Substitutions in a minibinder against a Micrococcaceae Hpt domain

The site on this target, an Hpt domain-containing protein from Micrococcaceae, is a mostly helical surface where nonpolar side chains lie among acidic and basic ones. A binder must cover the greasy parts while compensating any charge it takes out of water. The starting design, a 72-residue minibinder, serves as the current lead until a candidate outranks it. Every structure and binding effect described here is computed, not measured.

Target sequence: MHLVGFGTKLDTAPIRKLAEDLSAEAALRFVDDYLGMLPGRLKRILRAVDQEDAKVALDALLSLRVTSSMSGALDTAASCRELESLVRAGHFAQARAEATRLSTELHYLQDAAPDVLQRARDELSRTSWN

Starting binder sequence: MKKLSKKKQKRVERFLDRLNKEAFKDPESLSPEIKKFIEENYKEAKKKLKEGKFGEDPDKAGEAFFSFFKSL

In silico complex, binder last:
Amino acid sequence: MHLVGFGTKLDTAPIRKLAEDLSAEAALRFVDDYLGMLPGRLKRILRAVDQEDAKVALDALLSLRVTSSMSGALDTAASCRELESLVRAGHFAQARAEATRLSTELHYLQDAAPDVLQRARDELSRTSWN
Amino acid sequence: MKKLSKKKQKRVERFLDRLNKEAFKDPESLSPEIKKFIEENYKEAKKKLKEGKFGEDPDKAGEAFFSFFKSL
């Protein structure tokens, strides 16, 4: 099962809160925007960690952590928190290793984006069933 | 000109508050510059919401504050 990753699902509770606070249409747009920003954000994180640029790394990790939490990518948000801790501590060798693992996870999520969006759409349609 | 209804304002404020809380969940990872930017964007979004600058579209209020995080 080497082609099947974890983290291809978004937790439904944050997506439901987006829809409740704003609208179902806005929630779906935010998830779509989140999935679309992943390549650029990941590239920035990997570069900053490799260059041991803590300020840029923490800024990019803040972006990814907050947007992941709000969109339901809770495993990604947890990975960002671990990376933030490692970068603050100056543990860049460990940070590079964790960032590589995050990269694999996010590439799988990016590949699954159409399915992830459809699942989110289906979930918000089922609000009356829950 | 009518602002968002009180119910809509409360819902949008919950979104803004939740986003702000998520950002400050780990304040030691935030530089003073970033803390200032988050605070200013949060206050500005709430001000515009109260003043009706987003009209009756709560998506615009959410997008304004959320887009800051996308720009980092």

1. L30E replaces a binder loop leucine that rests against target Leu62. The candidate ranks far worse than the current lead. The glutamate still touches Leu62 and forms a salt bridge with target Arg65, but lies close to target Glu84. Repulsion and the cost of partly burying a charge probably outweigh the new ion pair.

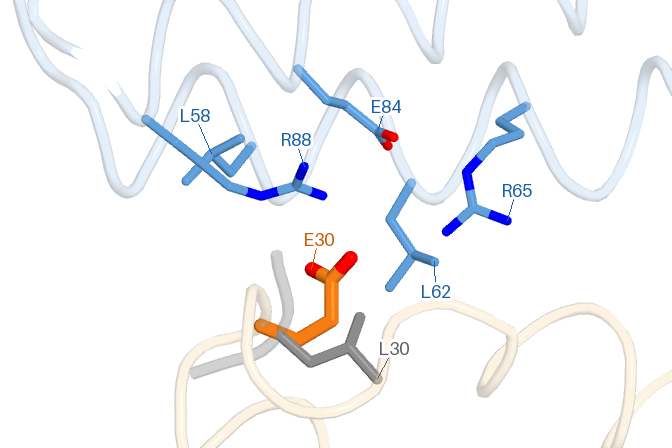
L30E, with the old side chain in gray, the new one in orange, and target Leu62, Arg65 and Glu84 in blue. These views use one predicted model apiece and draw its polar contacts as dashes; the text follows the consensus of the predictions, so the two can differ.

2. V12M+L19W alters the binder's first helix, where Val12 touches target Leu22 and Leu19 touches target Met70. Predicted affinity is far lower. The methionine only grazes target Asp21, while the tryptophan spreads over target Phe30, Val66 and Met70. Binder Phe15 and Glu63 lose contact with Phe30, suggesting that the indole crowds its neighbors, though neither substitution is tested alone.

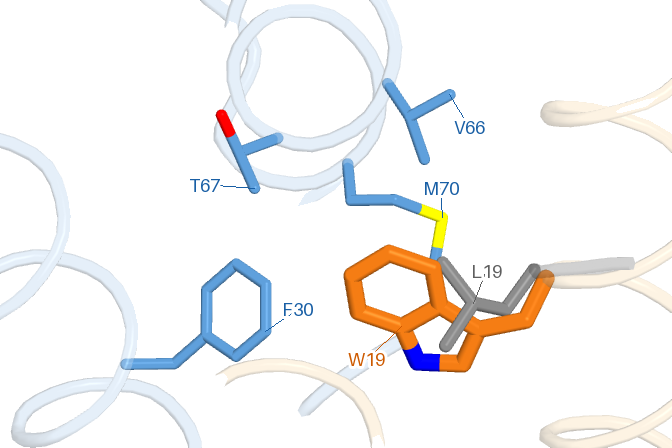
L19W beside target Phe30, Val66, Thr67 and Met70.

3. L30F puts an aromatic ring in place of the binder leucine lying against target Leu62. It is predicted to be strongly deleterious. The phenylalanine meets the same residue, so the contacts do not explain the drop; a flat ring may fit less well than a branched chain.

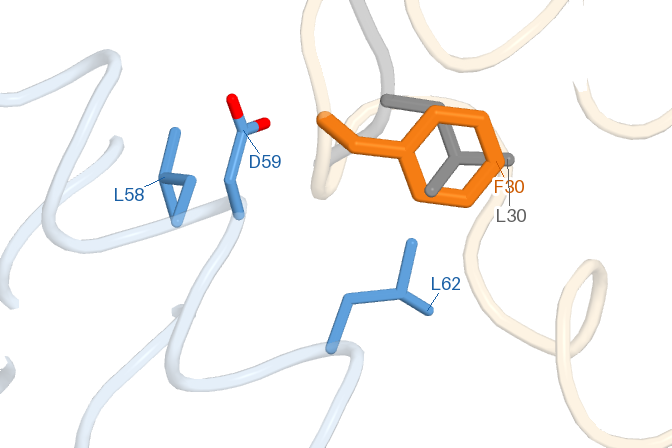
L30F with target Leu58, Asp59 and Leu62.

4. G62W adds bulk to the binder's third helix, where the glycine hardly reaches target Leu22 and Phe30. The substitution is predicted to be neutral and is not kept. Tryptophan packs against both residues, but binder Glu63 leaves Phe30 and binder Asp59 loses its hydrogen bond to target Ser23. Gains and losses may cancel.

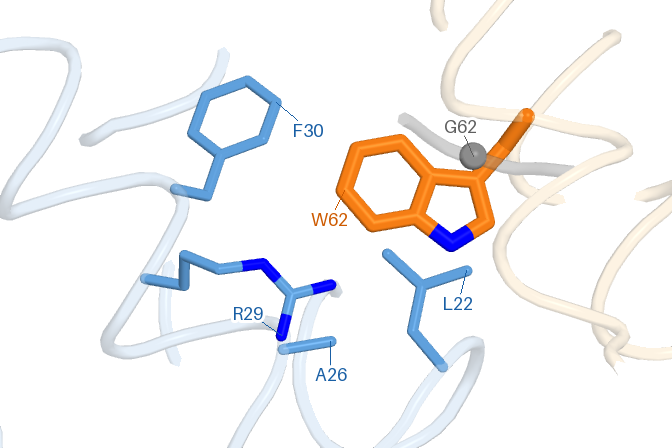
G62W near target Leu22, Ala26, Arg29 and Phe30.

5. L19F+P58I+S71A changes binder Leu19, which touches target Met70, and the third helix's Pro58 and Ser71, which skim target Leu22 and Arg41 respectively. The candidate ranks worse. The phenylalanine extends to target Phe30 and Val66, the isoleucine settles on Leu22, and the alanine stays peripheral. Binder Glu63 again loses Phe30, so a ring at position 19 may be intrusive, although the other substitutions could contribute.

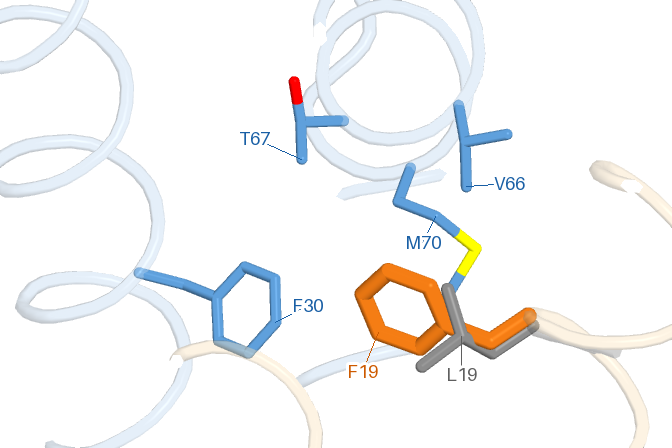
L19F among target Phe30, Val66, Thr67 and Met70.

6. D26N neutralizes a binder loop aspartate that pairs with target Arg88 but sits near target Glu84. Predicted affinity is higher, and this candidate becomes the current lead. The asparagine gives up the salt bridge and hydrogen-bonds to Glu84, as binder Ser29 now does too. The likely benefit is that an amide of similar size turns a repelling neighbor into a partner.

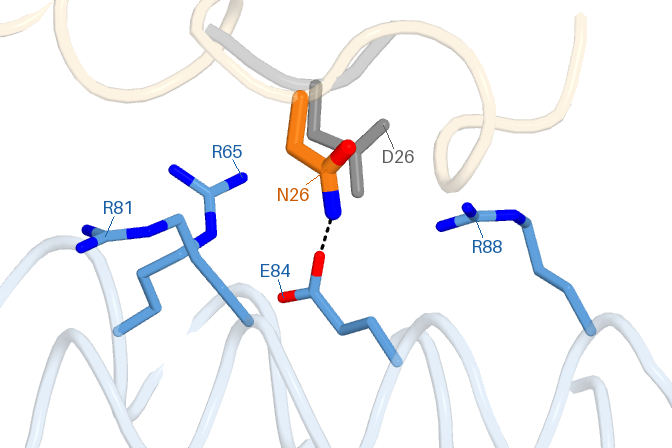
D26N with target Arg65, Arg81, Glu84 and Arg88.

7. E63D shortens an acid in the binder's third helix that forms a salt bridge with target Arg29. By the model, the candidate is less likely to bind. The bridge survives, while binder Lys70 loses target Met37 and binder Leu72 gains target Ser63. These shifts offer no clear explanation.

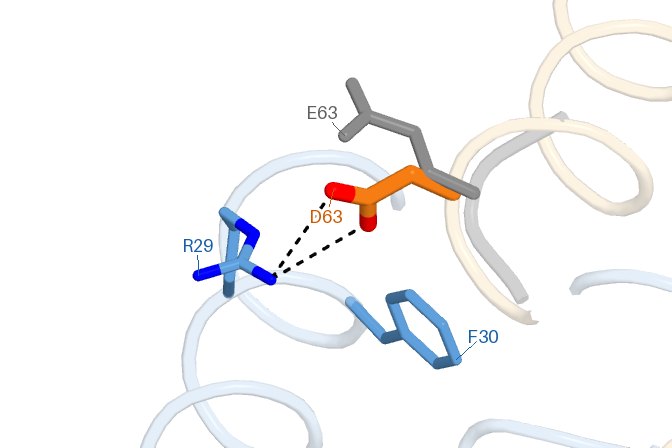
E63D beside target Arg29 and Phe30.

8. L30F, now in the lead carrying D26N, replaces the binder leucine that contacts target Leu62. The candidate ranks far worse. The ring keeps that contact, but binder Val12 parts from target Leu22 and binder Glu28 from target Arg88. The same result in both backgrounds suggests that this position needs leucine's shape as well as its hydrophobicity.

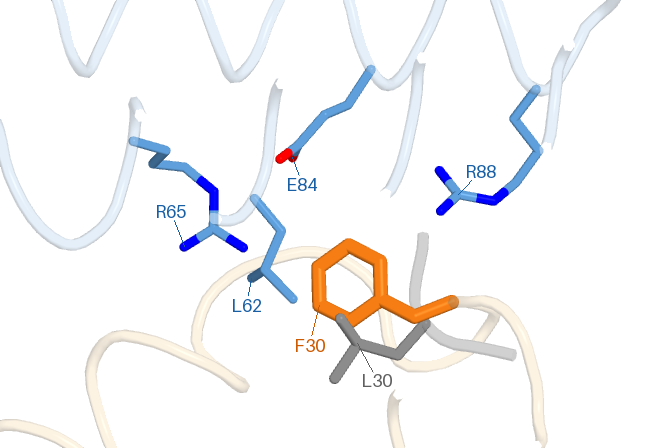
L30F with target Leu62, Arg65, Glu84 and Arg88.

9. F15K+E22F changes the binder's first helix. Its Phe15 lies against target Leu18, Asp21, Leu22, Phe30 and Met70, while its Glu22 touches target Val66 and hydrogen-bonds to target Ser69 and, through the backbone, Arg65. The pair is predicted to be severely damaging. No reliable bound arrangement emerges, so new contacts cannot be assigned. Putting a charge in a nonpolar patch and removing a polar partner are both plausible causes.

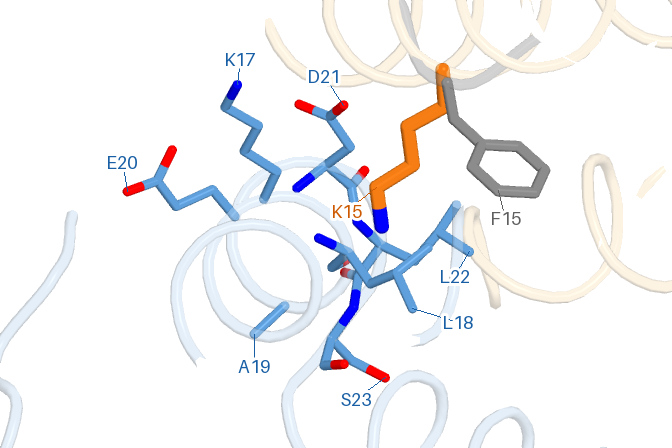
F15K laid onto the earlier design's pose, near target Leu18, Asp21 and Leu22.

10. L19M exchanges the binder leucine touching target Met70 for a flexible, unbranched side chain. Predicted affinity is about the same, and the current lead stands. The methionine keeps Met70 and adds target Val66, while binder Arg14 stops packing against target Asp21. Flexibility may let it fit here without offering a net advantage.

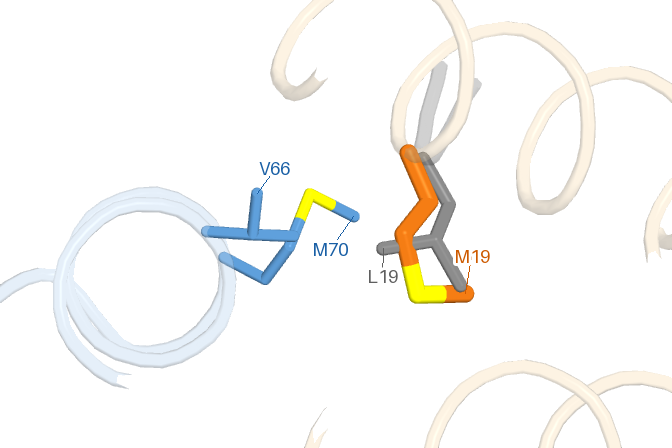
L19M beside target Val66 and Met70.

11. R11F+R18H+N26L replaces polar binder residues. Binder Arg11 touches target Asp21 and hydrogen-bonds to the backbone of target Glu20; binder Arg18 pairs with Asp21 and rests on target Lys17 and Met70; binder Asn26 bonds to target Glu84. The model finds this candidate far less likely to bind and cannot place it with confidence. Losing partners for the target's acids is a possible cause, but no single substitution can be blamed.

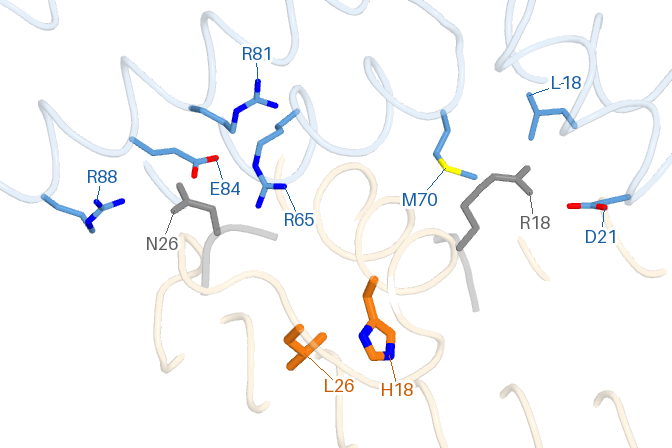
R18H+N26L laid onto the earlier design's pose, with target Asp21, Met70 and Glu84.

12. E28Y+P58S+L72F changes binder Glu28, which leans on target Arg88; binder Pro58, which grazes target Leu22; and the binder's terminal Leu72, which touches target Leu62 and makes a backbone hydrogen bond to target Arg44. Predicted affinity is much lower. Tyrosine and serine keep the old contacts. The phenylalanine covers target Asp59, Leu62 and Ser63, and its backbone bond moves to target Arg41. The ring may displace the chain end, though its effect is not isolated.

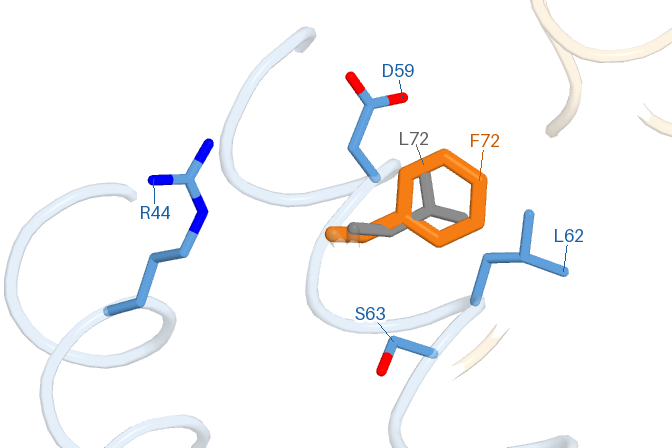
L72F with target Arg44, Asp59, Leu62 and Ser63.

13. F66W+F69Y+K70Y alters the binder's third helix. Its Phe66 contacts target Phe30, Thr67 and Met70; its Phe69 contacts target Leu62, Ser63 and Val66; and its Lys70 pairs with target Asp33, touches Met37 and bonds through the backbone to Arg41. The combination is predicted to be beneficial and becomes the current lead. Binder Trp66 lies against target Leu22, Ala26 and Phe30, while binder Tyr69 keeps the earlier contacts. Binder Tyr70 packs among target Phe30, Asp33, Tyr34, Met37 and Thr67 and hydrogen-bonds to the backbone of Phe30 and Tyr34. A buried ring with a satisfied hydroxyl could repay the lost salt bridge, but the credit belongs to the set.

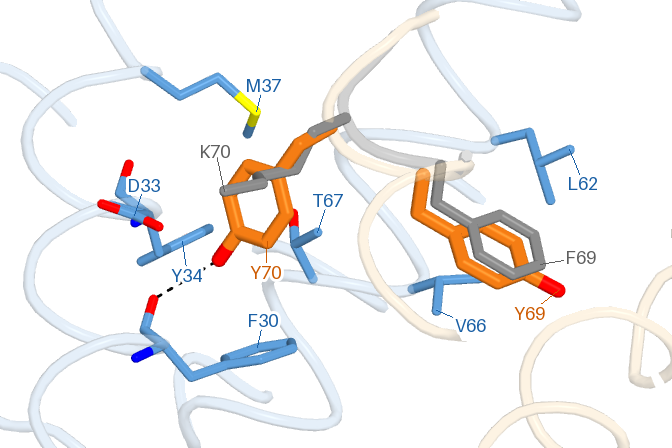
K70Y+F69Y with target Phe30, Tyr34, Met37, Leu62 and Val66.

14. R11K keeps the positive charge of a first-helix binder arginine that rests against target Asp21. The candidate ranks worse. Lysine also touches Asp21, but farther away binder Trp66 shifts toward target Thr67 and Met70, and binder Tyr70 loses its bond to the backbone of target Phe30. Arginine's broad guanidinium group may suit this spot better, although the local contacts do not show why.

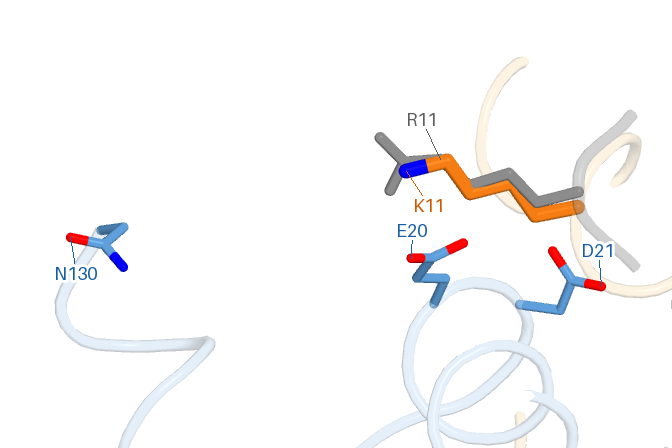
R11K near target Glu20, Asp21 and Asn130.

15. K8V+L19I+E22A falls in the binder's first helix. Its Lys8 has no lasting target contact, its Leu19 touches target Val66 and Met70, and its Glu22 touches both while bonding to target Arg65 and Ser69. The set is predicted to be highly deleterious, and the bound geometry is uncertain. Glu22 is also replaced in candidate 9, which suggests that it helps seat the helix, but the β-branched valine and isoleucine could weaken the helix itself.

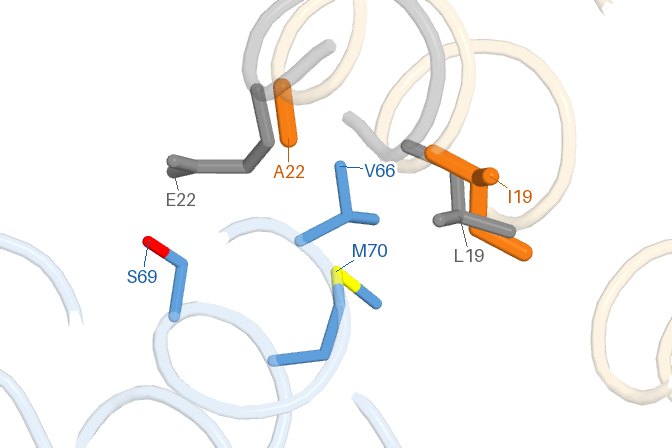
E22A+L19I beside target Val66, Ser69 and Met70.

16. K25G+W66F+Y70K removes a binder lysine that skims target Arg65 and restores the starting residues at binder positions 66 and 70. There the tryptophan touches target Leu22, Ala26 and Phe30, and the tyrosine nestles by target Tyr34 and Met37. The candidate ranks far worse. Phenylalanine meets target Phe30 and Thr67, while the restored lysine keeps only a backbone bond to target Arg41. Lost tyrosine packing probably matters, and glycine may also loosen the first helix.

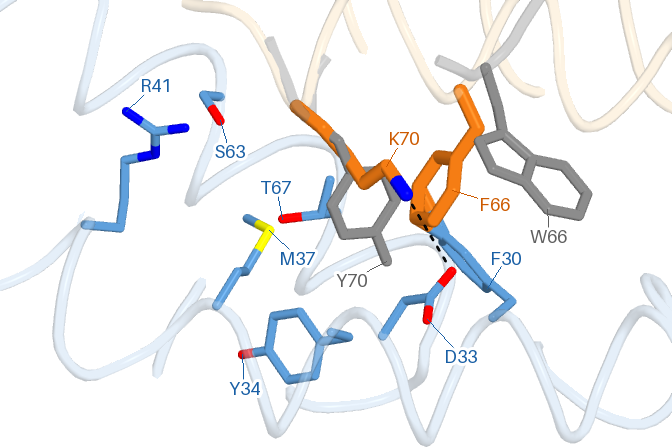
Y70K+W66F with target Phe30, Tyr34, Met37, Arg41 and Thr67.

17. R18M+N26S replaces binder Arg18, which pairs with target Asp21 and touches Lys17 and Met70, and binder Asn26, which touches target Arg65 and bonds to Glu84. The pair is predicted to be tolerated, without gain, and is not carried forward. Methionine preserves the packing without the salt bridge, and serine preserves the hydrogen bond. Those retained interactions may be what these positions mainly supply.

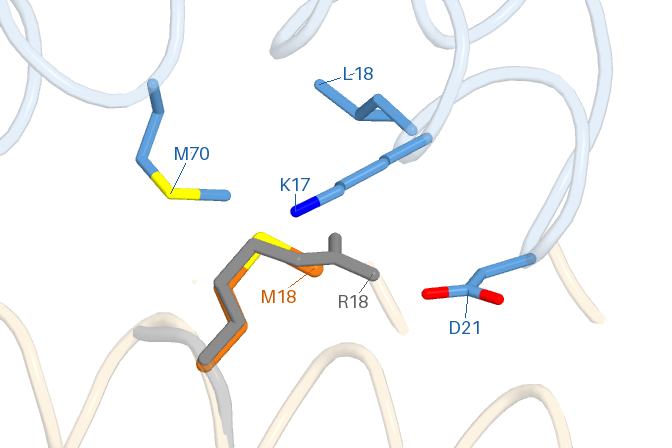
R18M among target Lys17, Leu18, Asp21 and Met70.

18. I34T+L72I changes binder Ile34, in the second helix and only brushing target Asp59 and Leu62, and binder Leu72, which contacts target Arg44, Asp59, Leu62 and Ser63. The pair is predicted to be advantageous and becomes the current lead. Threonine hydrogen-bonds to Asp59, and neighboring binder Glu33 gains a salt bridge with target Lys55, although binder Glu63 loses its bridge to target Arg29. The new isoleucine keeps the terminal contacts except Ser63. A hydroxyl plausibly suits the target's acid better than a hydrocarbon does, but either substitution could supply the gain.

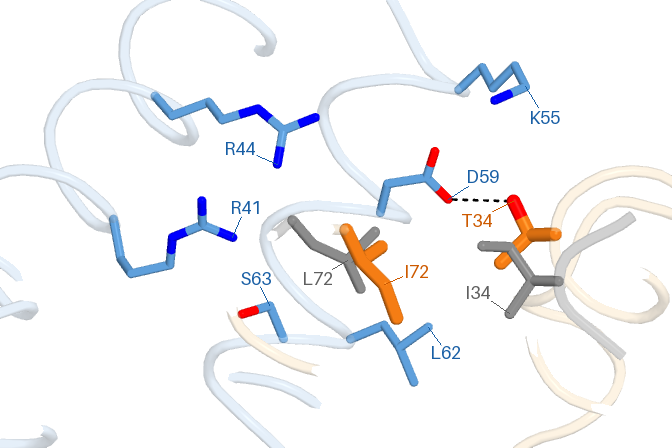
L72I+I34T with target Arg44, Lys55, Asp59 and Leu62.

19. K25D+N26D+Y70L replaces binder Lys25, at the fringe of target Arg65; binder Asn26, bonded to target Glu84; and binder Tyr70, which touches target Met37 and Thr67 and bonds to the backbone of Tyr34. Predicted affinity is essentially unchanged, so the current lead stays. Binder Asp25 pairs with target Arg81, and binder Asp26 with target Arg88, again close to Glu84. Leucine keeps the packing but lacks the hydroxyl. The new ion pairs may offset the repulsion and lost hydrogen bonds.

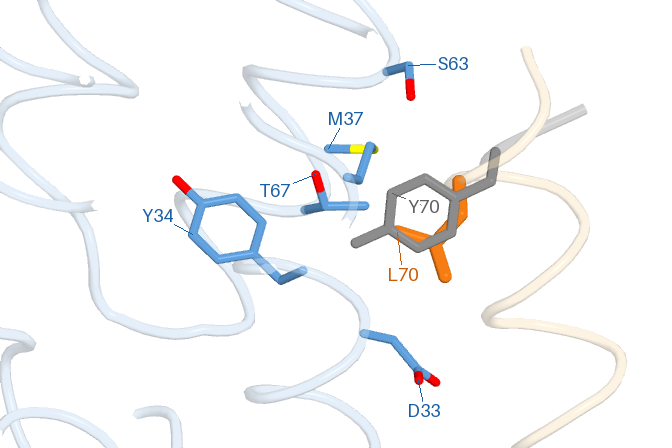
Y70L beside target Asp33, Tyr34, Met37 and Thr67.

The best design is candidate 18, which carries D26N+I34T+F66W+F69Y+K70Y+L72I. It ranks far better than the starting design, and its interface is predicted with confidence.

Final binder sequence: MKKLSKKKQKRVERFLDRLNKEAFKNPESLSPETKKFIEENYKEAKKKLKEGKFGEDPDKAGEAFWSFYYSI

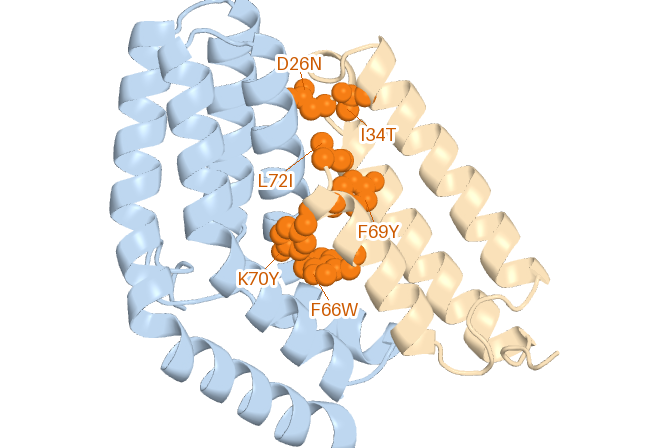
The whole final complex, with the target in pale blue, the binder in pale orange, and side chains that differ from the start as orange spheres.

The predictions favor a binder that covers the target's nonpolar Phe30, Leu62, Val66 and Met70 with side chains of matching shape. On the binder, that means leucine at 30, leucine or methionine at 19 and, judging from combined substitutions, Phe15, the aromatic set Trp66, Tyr69 and Tyr70, and an aliphatic residue at 72.

Around this core, they favor partners for the target's polar groups. The clearest is a neutral hydrogen-bond donor at binder position 26, facing target Glu84. Binder Arg11 and Glu63 are preferred to lysine and aspartate respectively. With less certainty, binder Glu22 suits target Ser69 and binder Thr34 suits target Asp59. The changes to avoid are an acid or a ring at binder position 30 and, more tentatively, rings at 19 or 72 and the loss of Phe15 or Glu22. Added contact alone does not reliably raise predicted affinity.